Client: The target is an Hpt domain-containing protein from Sinomicrobium: MPYSLEKLEELSDGDRDFITSVVSVFVEETPADMKELEQAVQTGDFDAIYRHAHKIKPNVDLLGMEETTSLIRVLETKAKEHTDISGIKGMYAEVKEQIREVITELKTDFAL

The starting nanobody is: EVKLVESGGGLVQPGGSLRLSCAASGGSFSLSKFGWYRQTPGKQRDLVADIDTDGDTNYGDSVKGRFTISRDNTKNTVYLQMNSLKPEDTAVYYCARGVDGFFSDRDLLKHYWGQGTQVTVSS

The predicted pose of the binder on its target:
């Protein structure tokens, strides 16, 4: 499955209103956060790449997106070190596709 | 059930120190972002400090350099070390718990709060 609610259920002791609210905010706000990250990647702005990756990271982690989380952690580290823009671009492309798939599935599963 | 219990408040003279504790139970501590807020009568709760799941911290301007937030994931506890206390630090201090990334931005997300602990700085 492209996402998991296990961490959200664990964090909230199964508070369904809380879980639904988090999912709704993720679907609504993450596309804009990804657009900001994409613009930073395109311009090679390492500080902006770090900031936007850092914001997105806990959200994807909470949705059980383990590969996406690992990619974002490495991308974030490279941005903090101001290194490897080519590797950052490659990892960003994978993160973008994985997030797109999850948002599509969340919209279907939560009737959004 | 997610619960937060603050402790460590009290009366202290100006220039003194206090350490507040927030014991968290229920849910996953390590997946949560935590913050300390304070409120004086007739005013809204103001951010004092927060700490995310990676341990990164943020402070209100009036407390920078005097207060330190920390977390202990093995004890499920968040701390606020308050040094060089001033009369204007007098308030009820609340521990808050939420998700990382959404904590400060969410009218629509449920924030979990403790019942508060009084800090009074007076000569």

Consultant: Every structure and binding effect here is a computer prediction, not a measurement.

Client: Numbering each chain sequentially, what does the nanobody substitution V99I do in CDR3?

Consultant: It is expected to reduce affinity. V99 sits against the target's hydrophobic L11, F18, V22 and L62. With isoleucine there is no reliable model of the complex, so crowding by the extra methyl group is only an inference.

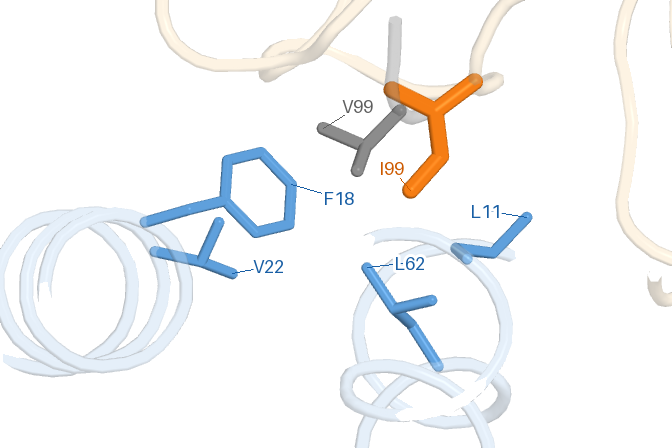
V99I with target L11, F18, V22 and L62, showing the old side chain in gray, the new one in orange and target residues in blue. Dashes in these pictures mark polar contacts in a single prediction; the text counts only contacts that most of the models share.

Client: What about D56N in CDR2?

Consultant: Predicted affinity is essentially unchanged, so the parent sequence, our best so far, stays. D56 only grazes target H54 and asparagine makes no lasting contact, suggesting that this charge matters little.

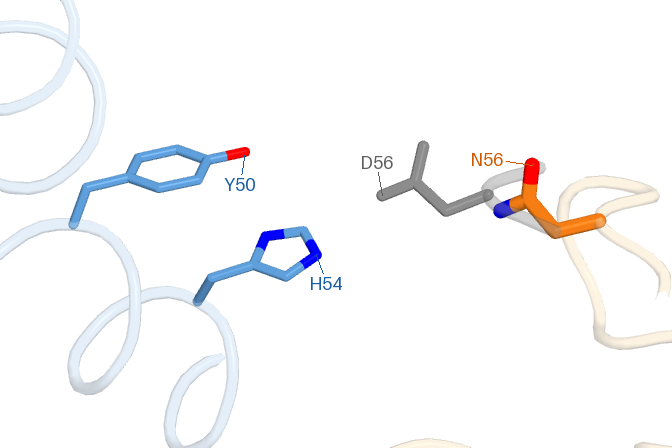
D56N with target Y50 and H54.

Client: And S28F in CDR1?

Consultant: That comes out behind in the prediction. S28 rests against target E10, and their backbones share a hydrogen bond. A bulky ring may disturb that close approach, though the variant cannot be placed with confidence.

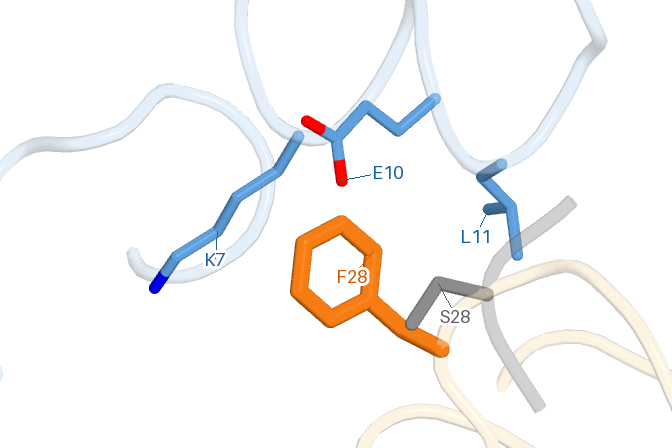
S28F with target K7, E10 and L11.

Client: How do D105S, L109A and K110P fare together in CDR3?

Consultant: They come out about level in the prediction and are not kept. S105 gains a hydrogen bond to target E29, and binder L108 meets target V25, while K110's faint contact with target F18 disappears. Position 109 has no stable contact either way.

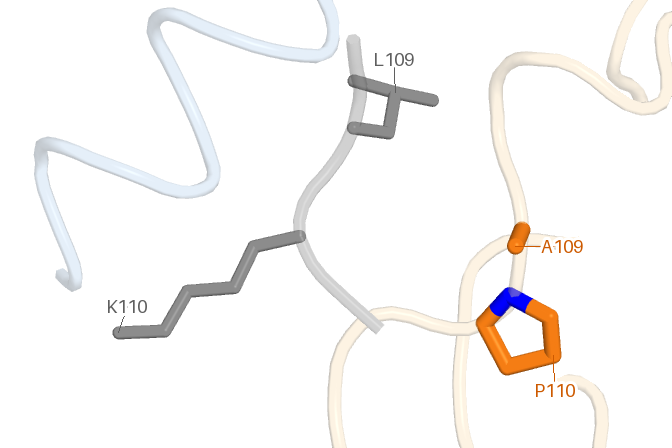
L109A and K110P, with the old binder laid onto the new pose.

Client: What happens with R106P, also in CDR3?

Consultant: It is expected to enhance affinity and enters the parent sequence. R106 forms a salt bridge with target E29, whereas proline has no lasting target contact, so the contacts do not explain the gain. Proline restricts the backbone and might favor a useful loop shape.

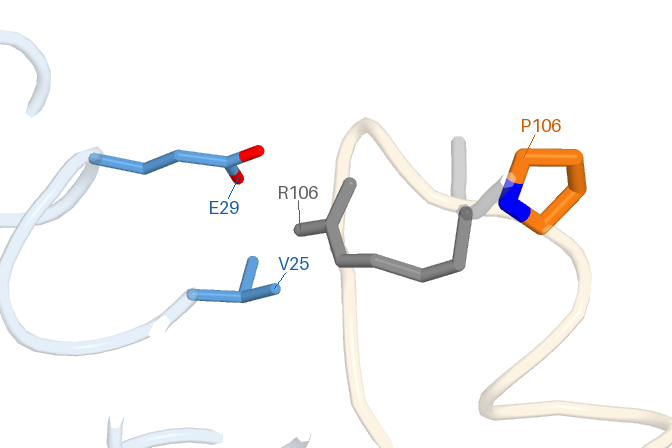
R106P with target V25 and E29.

Client: And L109A by itself?

Consultant: This step comes out ahead in the prediction and is carried forward. Neither side chain holds on to the target, so any benefit is presumably indirect, perhaps through the conformation of CDR3.

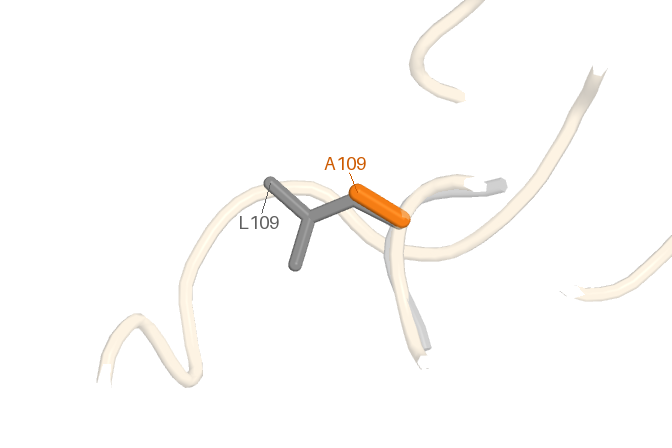
L109A in the binder.

Client: What do S104G and D105S do together?

Consultant: The pair is expected to reduce affinity. S104's light touch on target E29 goes, while position 105 still skims target V25. Nearby, binder F102 loses its backbone hydrogen bond to target N59, which suggests a shift in the loop.

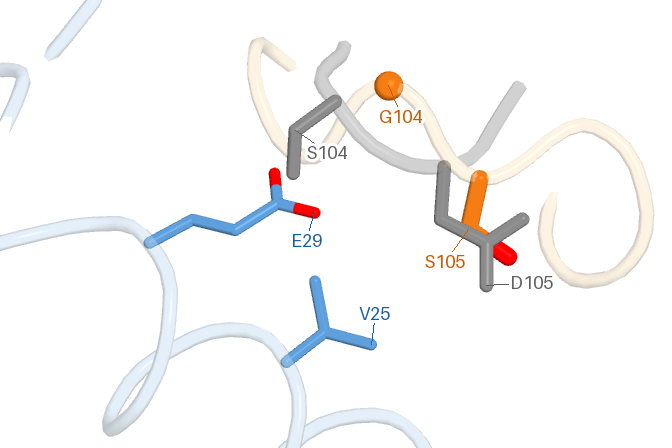
S104G and D105S with target V25 and E29.

Client: Suppose D105S comes with K110Y instead?

Consultant: The design falls far behind in the prediction. Position 105 loses its marginal contact with target V25, position 110 engages the target in neither form, and binder L108 gains contact with target S21. These small changes do not account for so large a drop.

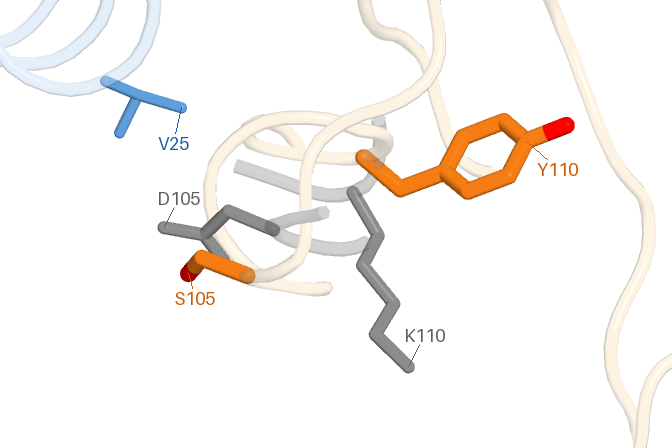
D105S and K110Y with target V25.

Client: What about H111V, further along CDR3?

Consultant: A large reduction in affinity is expected. H111 lies against target F18, and valine does not keep that contact. Binder Y112 now meets F18, but binder L108 loses target V22 and V25. The flat histidine ring may both cover F18 and support the neighboring loop in a way that a short, branched side chain cannot.

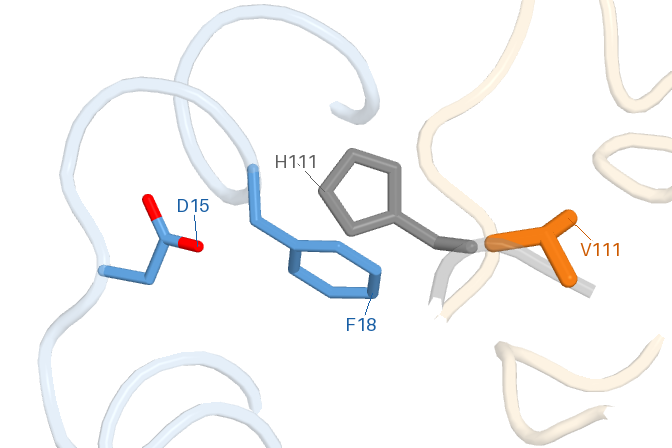
H111V with target D15 and F18.

Client: How does G26A in CDR1 fare with R97Y and F102Y in CDR3?

Consultant: The prediction puts it far behind, with no dependable binding arrangement. In the parent sequence, G26 brushes target D13, R97 brushes target L11, and F102 makes a backbone hydrogen bond to target N59. All three substitutions could alter the fit, and none can be singled out.

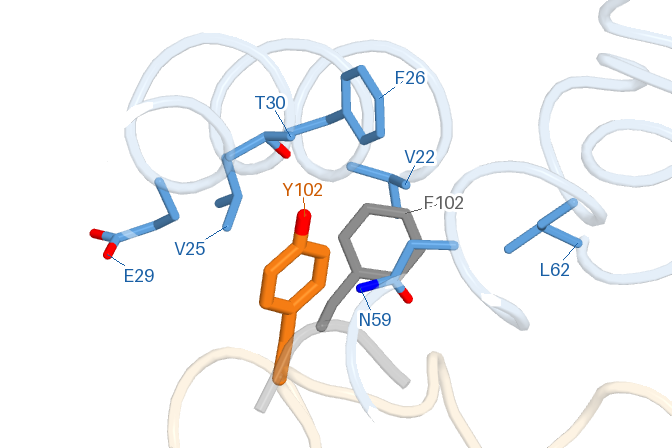
F102Y with target V22, V25, F26, E29, T30, N59 and L62.

Client: And S104G alone?

Consultant: It is expected to reduce affinity. The slight contact with target E29 and the bond from binder F102 to target N59 vanish again, although binder V99 and D100 gain contacts with target V22 and P58, respectively. In this parent sequence, glycine may leave the loop too flexible.

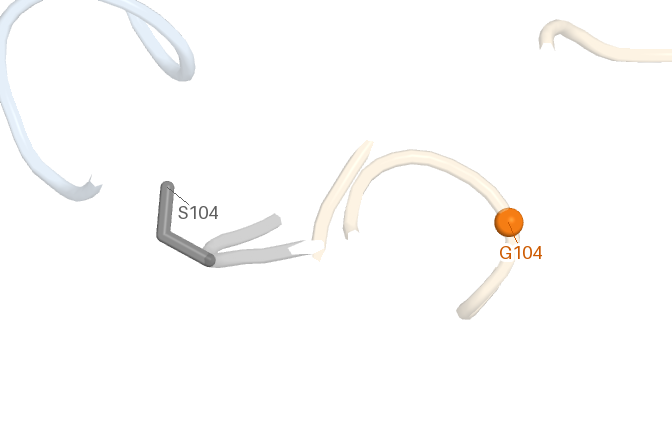
S104G, with the old binder laid onto the new pose.

Client: What does D105S do alongside K110P?

Consultant: That combination comes out behind in the prediction. Position 105 trades a glancing contact with target V25 for one with target E29, and position 110 still has no firm contact. The cause is unclear from the interface.

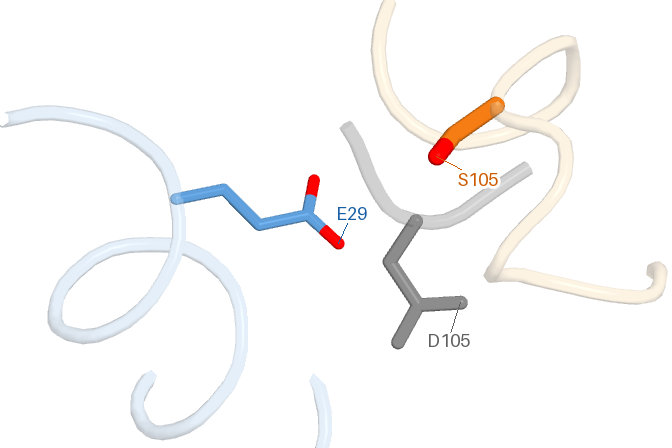
D105S with target E29, the old binder laid onto the new pose.

Client: How about G98N in CDR3?

Consultant: It is expected to reduce affinity sharply. G98 just reaches target L11, and the variant has no trustworthy placement. Next to binder V99, the loop may need glycine's small size or its unusual backbone angles.

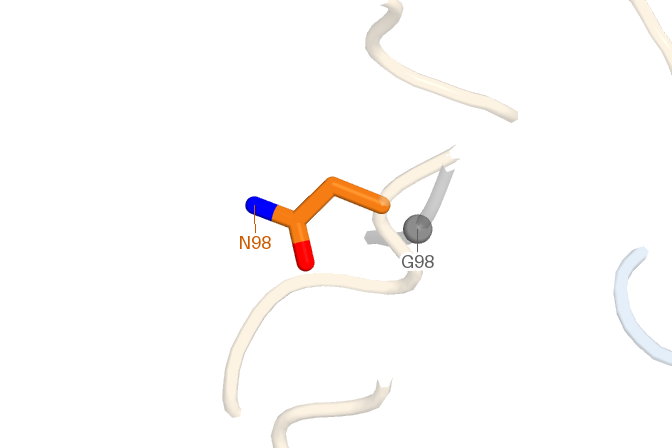
G98N, with the variant laid onto the earlier design's pose.

Client: What follows from K33R in CDR1 together with D105S?

Consultant: They come out ahead in the prediction, and both join the parent sequence. Where D105 only skims target V25, S105 hydrogen-bonds to target E29. Binder F103 also gains contact with target P58, and binder S104 bonds to target K55. A neutral hydroxyl plausibly suits E29 better than another negative charge, but the earlier combinations with D105S bring no gain. K33R may contribute too, although neither residue there has a stable target contact.

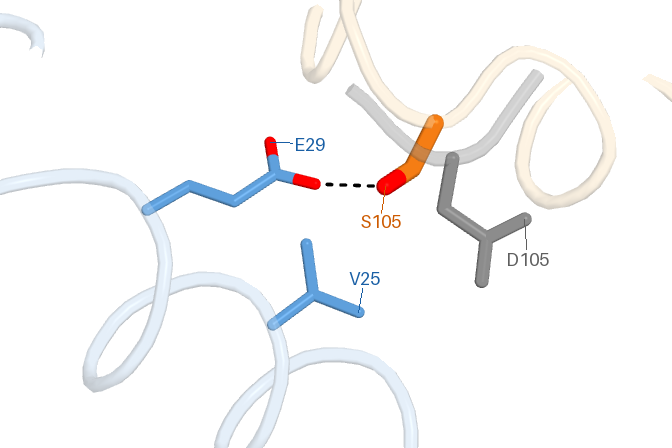
D105S with target V25 and E29.

Client: And S104G, A109R and K110Y in one step?

Consultant: Together they are expected to enhance affinity, and all are kept. Binder L108 gains contact with target F18, yet the hydrogen bonds from S104 to target K55 and from S105 to target E29 are lost. Positions 109 and 110 have no lasting target contact before or after, so the gain is largely unexplained. S104G and K110Y both appear in earlier losing steps, suggesting that their effects depend on the surrounding sequence.

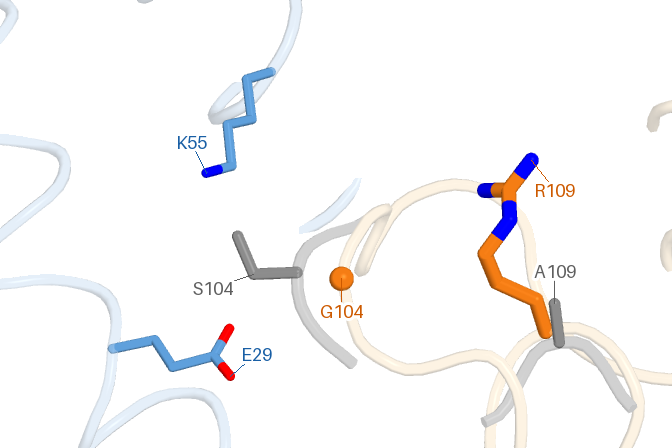
S104G and A109R with target E29 and K55.

Client: What about S28I in CDR1 with F102I in CDR3?

Consultant: This pair lands far behind in the prediction. F102 nestles among target V22, V25, F26, N59 and L62, with a backbone hydrogen bond to N59, whereas isoleucine merely grazes V22, V25 and N59. I28 still touches target E10 but loses the backbone bond. Binder L31 also lets go of target E10 and L11, and binder F103 trades target K55 for V25. A new bond from binder H111 to target D15 does not compensate. Both loops lose contacts, so either substitution could be responsible.

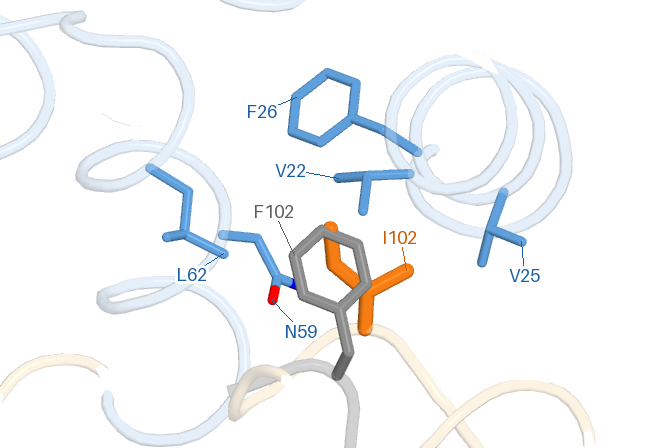
F102I with target V22, V25, F26, N59 and L62.

Client: Which design is best overall?

Consultant: It carries K33R, S104G, D105S, R106P, L109R (by way of alanine) and K110Y. It comes out far ahead of the start in the prediction, with a confidently modelled interface: EVKLVESGGGLVQPGGSLRLSCAASGGSFSLSRFGWYRQTPGKQRDLVADIDTDGDTNYGDSVKGRFTISRDNTKNTVYLQMNSLKPEDTAVYYCARGVDGFFGSPDLRYHYWGQGTQVTVSS

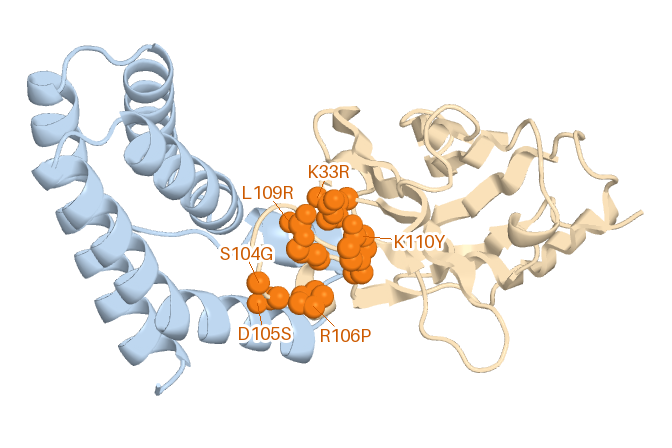
The whole final complex, with the target in pale blue, the binder in pale orange and side chains that differ from the start as orange spheres.

Client: What does this target want from a binder?

Consultant: The predictions favor hydrophobic and ring-shaped CDR3 side chains against its helices. Binder V99 fits target L11, F18 and L62, while binder F102 covers V22, V25, F26, N59 and L62. Binder F103 rests on target K55 and P58, binder L108 on F18, V22 and V25, and binder H111 on F18.

Around that patch, they favor hydrogen bonds to the target's acidic residues: from the backbones of binder E1 and G27 to D13, from binder S28 to the E10 backbone, and from binder Y112 to D15. Binder V2 adds packing against target S12, and binder L31 against K7, E10 and L11.

They argue for keeping binder positions 28 and 98 small, and against isoleucine at 99 or valine at 111. Retaining F102 looks prudent, although its replacements appear only alongside other substitutions. The predicted gains come from steps that keep the main contact residues and vary the CDR3 loop around them, as with proline at 106. Such substitutions are best judged in combination, since an added hydrogen bond alone does not ensure higher predicted affinity.